Interviewer: This site on inorganic diphosphatase mixes acidic side chains, which prefer water or a charged partner, with nonpolar ones, which prefer to be covered. How does a nanobody deal with both?

The target sequence is: MTDFWKRLDELVVTSEIVIDRPEGTAHPRYPAFVYPHDYGYLEGTSSMDGDGIDVWVGSLEEGMVTAVICTIDMTKRDSEMKILLDCTPEEAKTILATHNNGPQSGILLTRNKQI

The starting nanobody is: QVQLVESGGGVVQPGRSLRLSCAASGFTNKLNLMGWYRQAPGKQRELVASIITGSGYTNYADSVKGRFTISRDNSKNTMYLQMNSLKPEDTAVYYCATFGIGISGRRSNDHWGQGTQVTVSS

Modelled complex:
């Protein structure tokens, strides 16, 4: 567990985050869904869909990886990890809710009070 | 306001040692990549050594492995480069730098010091 967060820190600090779903914009396929926070990916990394590892960006402006969400999607039959950067506990709850809908379920793993 | 001030450079004979210091101010304990870079006349600036503030993981250029050691003193907010077994090819201006997390569409929080000269000659 300890090395997981340290390695995640390394990955995040050495990668560029690209925001392609800004807060307040509608989902392109499901317009009733509006992104509650900035959402994007780590450029130069890989996930199951061939895009970079997904990142949610919260409001803290501290430069801290605060949590991850692990998802299982029954339509895609895949799993993914989503990084939560600078998210308050309340923001993390809101984000987690977006990943517990329809065929998708997620669990939130919070960082153990790391700086 | 982040500020980085290098010190400890000088002129030394081959085989001797120097210790560079980088005093940092205006930082919080945020996740950053900190490092020492060097630039010799007519050459591109190159990474010498780096350390990640959260994990303490270090990385070294092949040319300095086993001779140089990067470290950080959190109590003094200071980063060091211990340079042993110095060679003439280590002659360069040495820069302290920090790199925060990069998010596209936001300004980079990269910070550089002014540099300190290291000259290795007989």
């Amino acid at each position: 567990m300890t090395d997981f967060w340290k390695r995640l820190d390394e990955l995040v600090v050495t990668s560029e985050i690209v925001i392609d779903r800004p807060e307040g914009t509608a989902h392109p396929r499901y317009p009733a869904f509006v992104y509650p926070h900035d959402y994007g990916y780590l450029e130069g990394t890989s996930s199951m869909d061939g895009d970079g590892i997904d990142v949610w960006v919260g409001s803290l402006e501290e430069g801290m990886v605060t949590a991850v969400i692990c998802t299982i999607d029954m339509t895609k039959r895949d799993s993914e990890m989503k990084i939560l950067l600078d998210c308050t506990p309340e923001e993390a709850k809101t984000i987690l809710a977006t990943h517990n809908n329809g065929p998708q379920s997620g669990i939130l793993l919070t960082r153990n009070k790391q700086i | 306001q982040v500020q980085l001030v290098e010190s400890g450079g000088g002129v030394v004979q081959p085989g001797r040692s120097l210790r560079l210091s980088c005093a940092a101010s205006g930082f919080t304990n945020k996740l950053n990549l900190m490092g020492w870079y060097r630039q010799a006349p007519g050459k591109q600036r190159e990474l010498v050594a780096s350390i990640i503030t959260g994990s303490g993981y270090t990385n070294y250029a092949d040319s300095v492995k086993g001779r140089f050691t990067i470290s950080r003193d959190n109590s003094k907010n200071t980063m060091y480069l211990q340079m042993n077994s110095l060679k003439p090819e280590d002659t360069a201006v040495y820069y302290c730098a920090t790199f925060g997390i990069g998010i596209s569409g936001r300004r980079s929080n990269d910070h550089w010091g002014q540099g300190t000269q290291v000259t290795v000659s007989s």

Designer: We can compare single changes with the parent, the best design so far. All structures and outcomes here are computed predictions, not measurements. Numbering runs sequentially along each chain, without an antibody scheme.

Interviewer: Suppose the binder acquires isoleucine in place of Gly54, in CDR2. Which way does binding move?

Designer: Sharply upward, the prediction says, so this becomes the parent. Glycine has no steady contact, while isoleucine just grazes the target's Asp9, Met64 and Arg111. Elsewhere, binder Asn29 meets target Gly63, and binder Lys30 gains a backbone hydrogen bond and a salt bridge with target Glu62, though binder Ile101 leaves target Val13. The benefit may come partly from better seating of neighbouring CDR1.

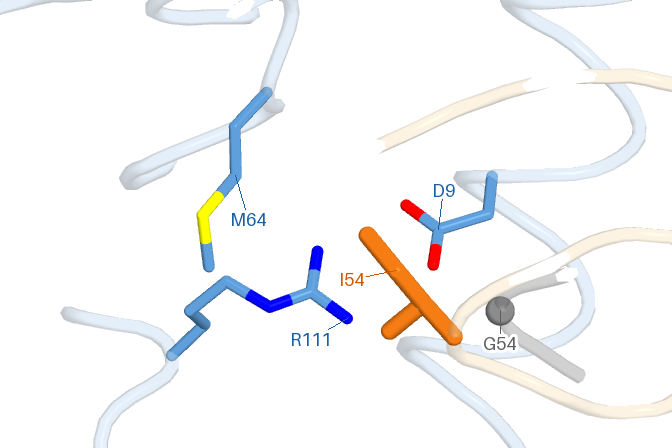
Isoleucine in place of Gly54 near target Asp9, Met64 and Arg111, with the old residue gray, the new one orange and target residues blue. Here and below, any dashes link polar atoms that lie close in one sampled model; the description keeps to bonds found in a majority of the models.

Interviewer: Does binding rise with leucine in place of Tyr57, also in CDR2?

Designer: Yes, it is predicted to rise, and the change is kept. Both residues rest against target Glu10, so the contacts don't explain the gain. Perhaps the smaller leucine fits more easily along the glutamate's carbon chain.

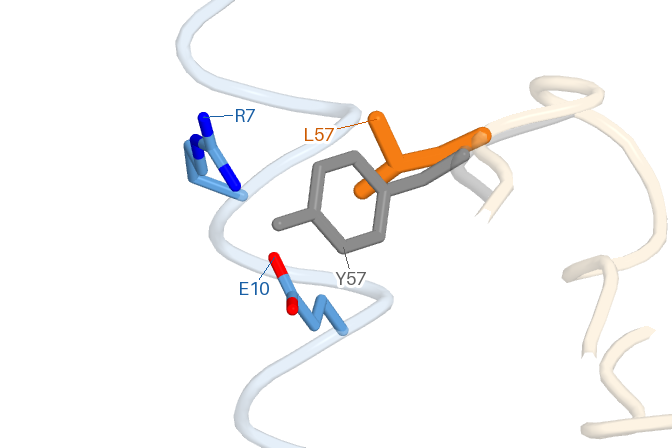
Leucine in place of Tyr57, with target Arg7 and Glu10.

Interviewer: With asparagine in place of Leu31, in CDR1, does the design bind more or less avidly?

Designer: Less avidly, by prediction, so leucine stays. It lies against target Asp9 and Val13 and makes a backbone hydrogen bond to target Gly63. Asparagine keeps those neighbours and bonds to the backbones of Asp9 and Gly63, but the binder's Lys30 salt bridge and Leu33 contact disappear. An added hydrogen bond apparently cannot make up for poorer nonpolar packing.

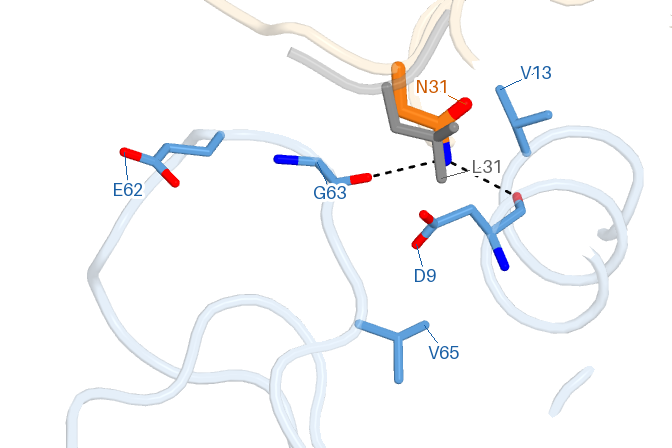
Asparagine in place of Leu31, with target Asp9, Val13, Glu62 and Gly63.

Interviewer: Where would binding go with leucine in place of Ile103, in CDR3?

Designer: Downward, as modelled, and the parent stands. Isoleucine touches target Ile17, whereas leucine reaches both Ile17 and Ile19. The contacts don't account for the loss, though the different branching may matter.

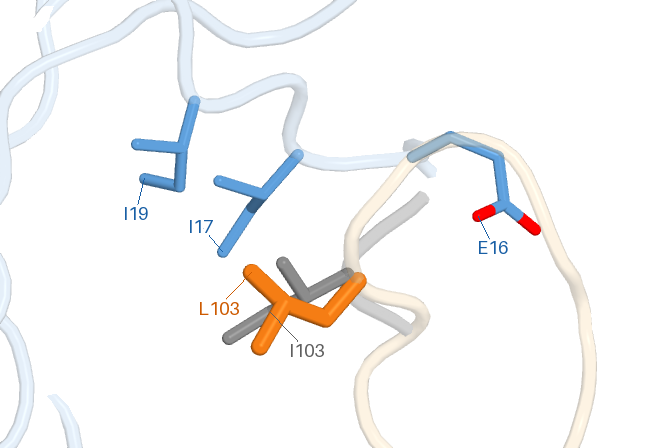
Leucine in place of Ile103, with target Glu16, Ile17 and Ile19.

Interviewer: Does asparagine in place of Leu33, in CDR1, raise binding?

Designer: No, predicted binding falls steeply, and the change is dropped. Leucine covers Val13 on the target's helix, while the variant has no reliable bound arrangement. A polar amide is probably a poor partner for that valine.

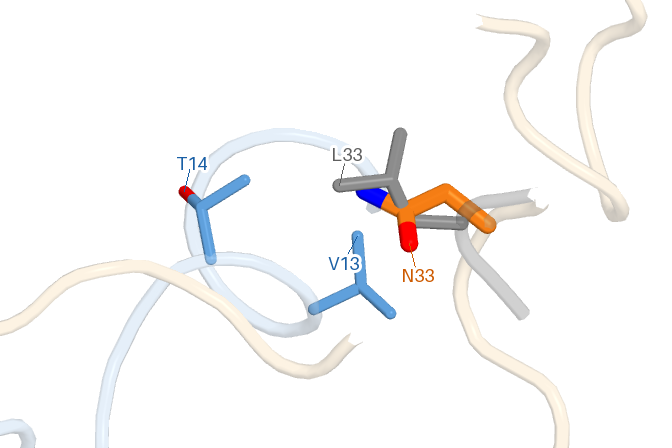
Asparagine in place of Leu33, overlaid on the parent's pose, with target Val13 and Thr14.

Interviewer: Is binding tighter or weaker with glutamate in place of Ile103?

Designer: Weaker, in the prediction, so isoleucine remains. Glutamate gives up the contact with target Ile17 and finds no lasting replacement. The binder's flanking Gly102 and Ser104 also lose backbone hydrogen bonds, to target Ile17 and Glu16 respectively. A charge here seems to loosen the loop from the target's strand.

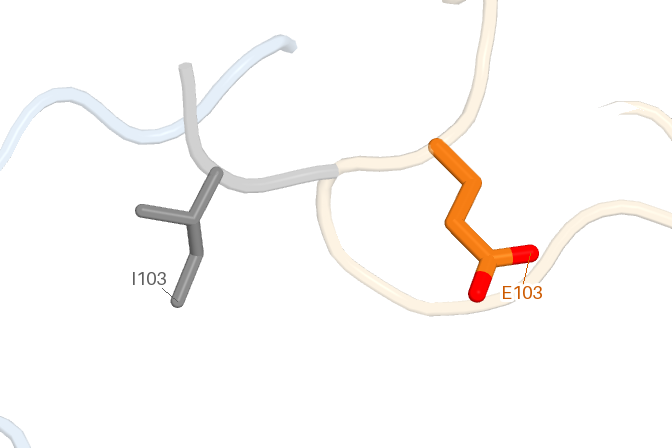
Glutamate in place of Ile103, with the parent overlaid on the variant's pose.

Interviewer: If the parent takes arginine in place of Leu31, which way does binding move?

Designer: Far downward, by prediction, so the parent is unchanged. Leucine sits against target Asp9 and Val13, but the arginine variant cannot be placed with confidence. Although arginine could in principle pair with the aspartate, its length and charge probably suit this spot poorly.

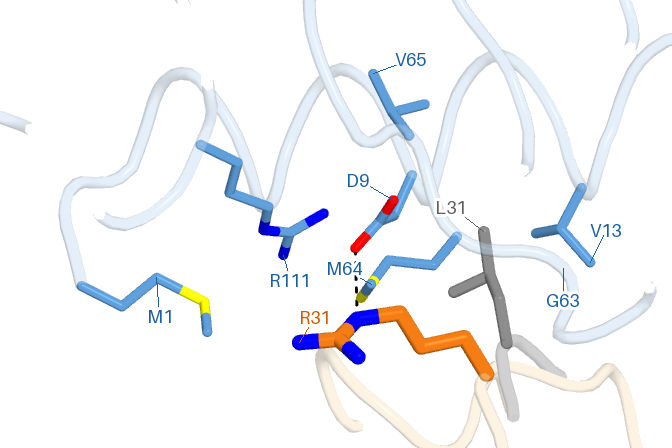
Arginine in place of Leu31, with target Asp9, Val13, Gly63 and Arg111.

Interviewer: Does binding rise with arginine in place of Thr28, in CDR1?

Designer: No, it is predicted to stay about level, and threonine is retained. Threonine only brushes target Glu61 and Glu62, while arginine forms a salt bridge with Glu61. Such a pair may gain little more than it costs to draw the charges from water.

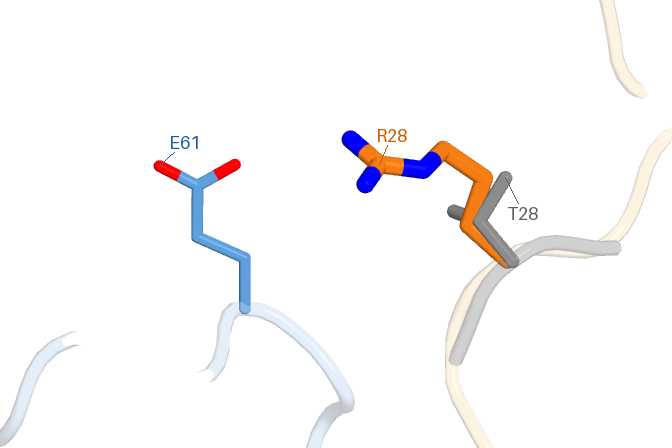
Arginine in place of Thr28, with target Glu61.

Interviewer: Does lysine in place of Ile52, in CDR2, make the design more or less avid?

Designer: Much less avid, as computed, so isoleucine stays. It leans on target Glu10, and with lysine no dependable complex emerges. The position may need nonpolar packing more than an opposite charge.

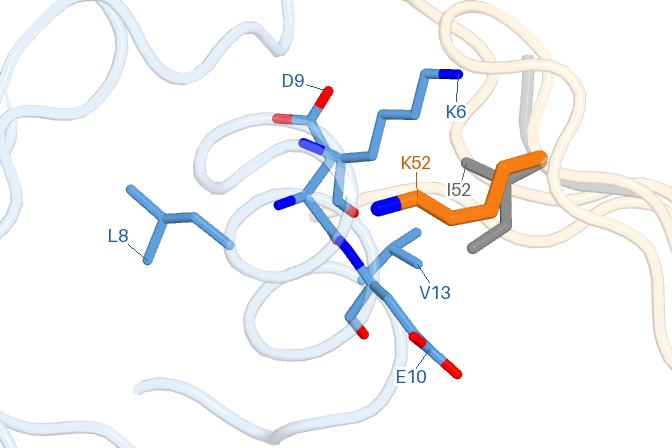
Lysine in place of Ile52, overlaid on the parent's pose, with target Lys6, Asp9, Glu10 and Val13.

Interviewer: Imagine tryptophan in place of Asn32, in CDR1. Where does binding go?

Designer: Downward, the prediction says, and the change is left out. Either side chain only skims target Val13, so the large ring adds little direct contact. The contacts offer no clear cause for the decline.

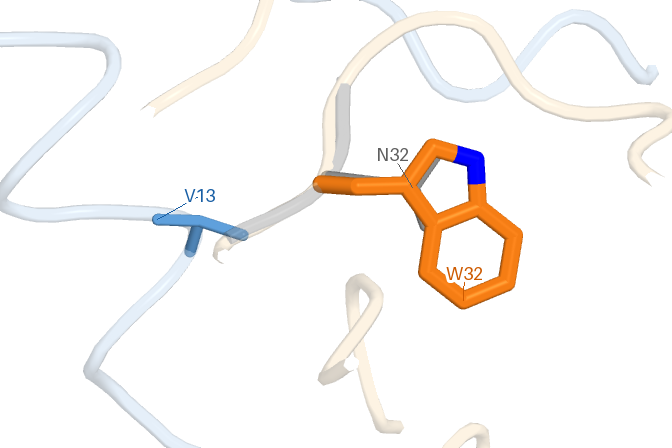
Tryptophan in place of Asn32, with target Val13.

Interviewer: Does tryptophan in place of Leu31 increase binding?

Designer: No, computed binding drops sharply, and leucine is kept. Its fit against target Asp9 and Val13 gives way to an uncertain placement of the binder. Tryptophan is largely nonpolar too, which suggests that size and shape also count here.

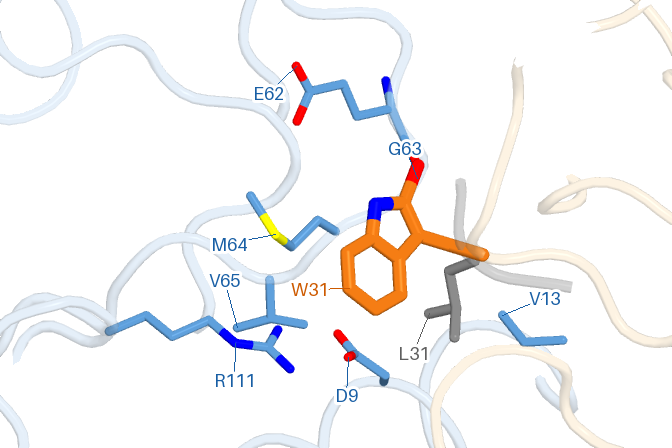
Tryptophan in place of Leu31, with target Asp9, Val13, Gly63 and Val65.

Interviewer: With glycine in place of Asn29, in CDR1, is the hold tighter or looser?

Designer: Tighter, by prediction, and this becomes the parent. Asparagine rests on target Gly63, whereas glycine only grazes Glu62 and Gly63. Meanwhile, binder Phe27 settles against target Glu62. Removing a side chain may give the loop the room or flexibility to bring that ring in.

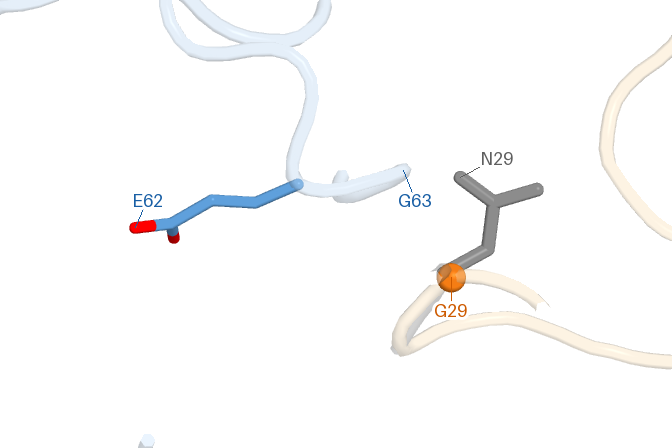
Glycine in place of Asn29, with target Glu62 and Gly63.

Interviewer: Which direction would binding take with aspartate in place of Ile54?

Designer: Steeply downward, as modelled, so isoleucine remains. In the current parent it touches target Met1. Aspartate instead puts a negative charge near target Asp9, and binder Phe27 and Lys30 lose their packing against target Glu62. Repulsion and lost nonpolar contact probably both contribute.

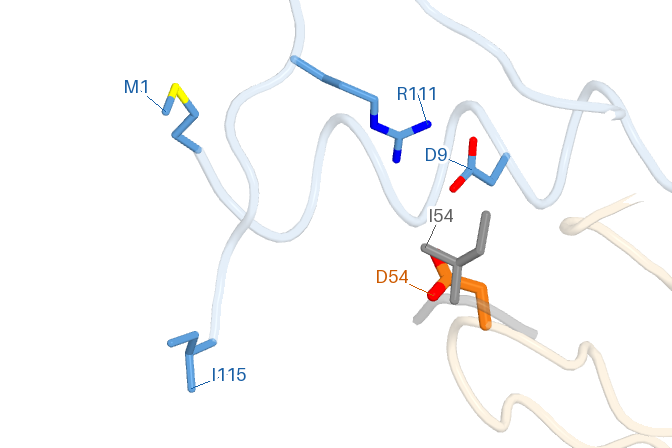
Aspartate in place of Ile54, with target Met1, Asp9, Arg111 and Ile115.

Interviewer: Does binding improve with histidine in place of Leu31?

Designer: No, it is predicted to fall a long way, and the parent stands. Histidine keeps none of leucine's steady contacts with target Asp9, Val13 and Gly63. Binder Asn32 picks up the latter two, but binder Lys30 loses its backbone bond to target Glu62. The loop appears to shift into a poorer fit.

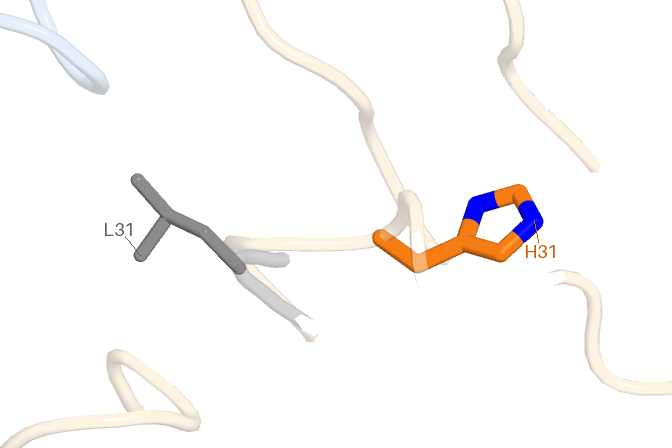
Histidine in place of Leu31, with the parent overlaid on the variant's pose.

Interviewer: Is the design more or less avid with glutamate in place of Ser104, in CDR3?

Designer: About equally avid, by prediction, so serine stays. Both residues touch target Glu16 and Val18 and use their backbone to bond with Glu16 and Ile17. Glutamate approaches the like charges of target Glu16 and Glu43, but the preserved backbone bonds may matter more.

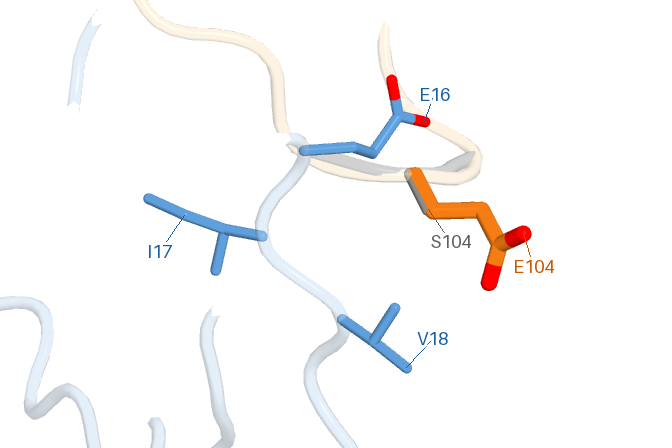
Glutamate in place of Ser104, with target Glu16, Ile17 and Val18.

Interviewer: Now that the parent carries Gly29, where would arginine in place of Leu31 send binding?

Designer: Far downward again, in the prediction, and leucine is retained. Its contacts with target Asp9, Val13 and Gly63 are replaced by no trustworthy arrangement. The nearby glycine does not seem to make room for arginine.

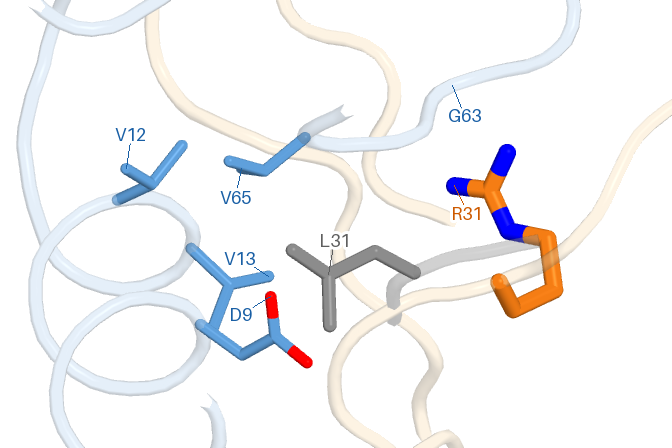
Arginine in place of Leu31, overlaid on the parent's pose, with target Asp9, Val12, Val13 and Gly63.

Interviewer: Does binding rise with asparagine in place of Phe27, in CDR1?

Designer: No, predicted binding falls heavily, so phenylalanine stays. Its ring lies against target Glu62, while asparagine scarcely reaches target Glu61. The ring may both supply contact surface and support the loop's shape.

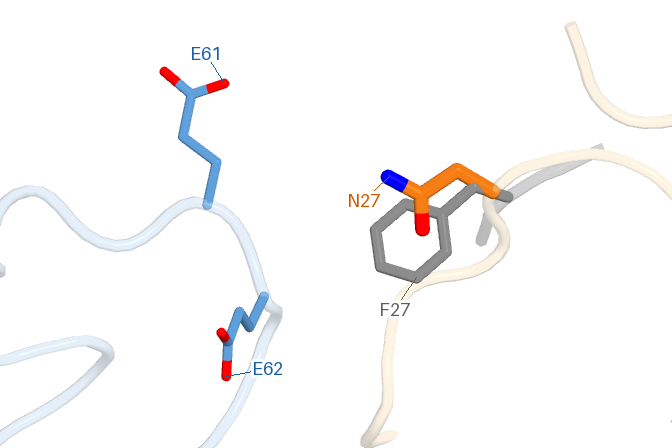
Asparagine in place of Phe27, with target Glu61 and Glu62.

Interviewer: With isoleucine in place of Leu33, does the design bind more or less avidly?

Designer: Less avidly, as computed, and leucine remains. Both contact target Val13, and binder Ile103 even gains target Ile19, so the contacts leave the loss unexplained. Branching closer to the backbone may fit less well.

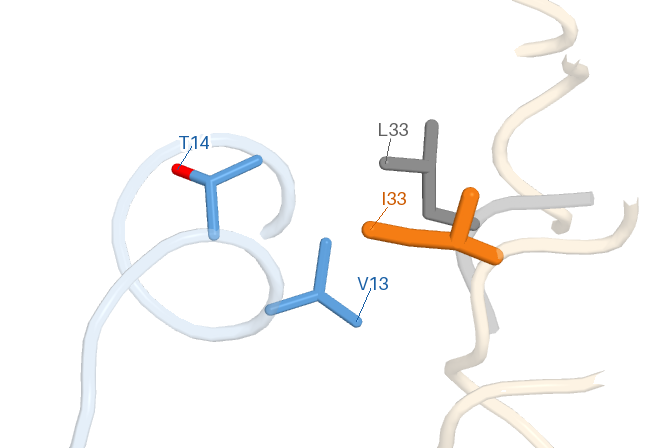
Isoleucine in place of Leu33, with target Val13 and Thr14.

Interviewer: Which design comes out best overall?

Designer: The one with isoleucine in place of Gly54, leucine in place of Tyr57 and glycine in place of Asn29. It is predicted to bind far better than the start, with a confidently modelled interface.

Its sequence is: QVQLVESGGGVVQPGRSLRLSCAASGFTGKLNLMGWYRQAPGKQRELVASIITISGLTNYADSVKGRFTISRDNSKNTMYLQMNSLKPEDTAVYYCATFGIGISGRRSNDHWGQGTQVTVSS

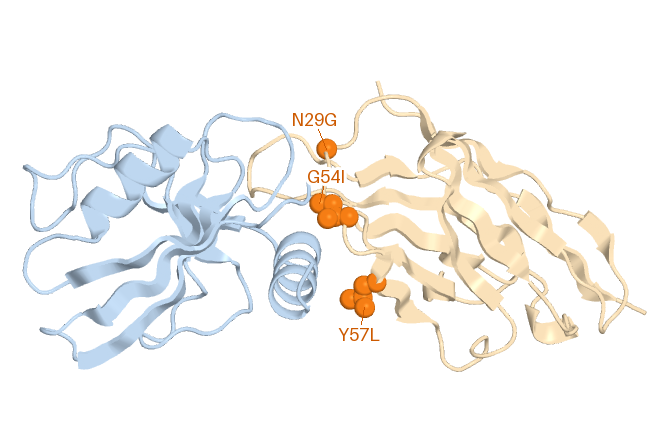
The whole final complex, with the target pale blue, the binder pale orange and side chains that differ from the start as orange spheres.

Interviewer: So what does this target want from a binder?

Designer: The predictions favor nonpolar packing, even beside acidic residues. The binder's Leu31 and Leu33 cover target Val13, its Ile52 and Leu57 meet target Glu10, and its Ile54 reaches target Met1. Binder Phe27 and Lys30 engage target Glu62, with glycine preferred over asparagine at binder position 29.

In CDR3, they favor Ile103 against target Ile17, flanked by backbone bonds from binder Gly102 and position 104, where serine and glutamate serve about equally. Binder Ile101 touches target Val12 and Leu85, and binder Arg106 pairs with target Asp38, though neither position is varied here.

The predictions argue against polar replacements at binder positions 27, 31 and 33, positive charge at 52, negative charge at 54 or 103, and tryptophan at 31 or 32. Shape appears to matter as well, since even exchanging leucine and isoleucine at 33 or 103 weakens predicted binding.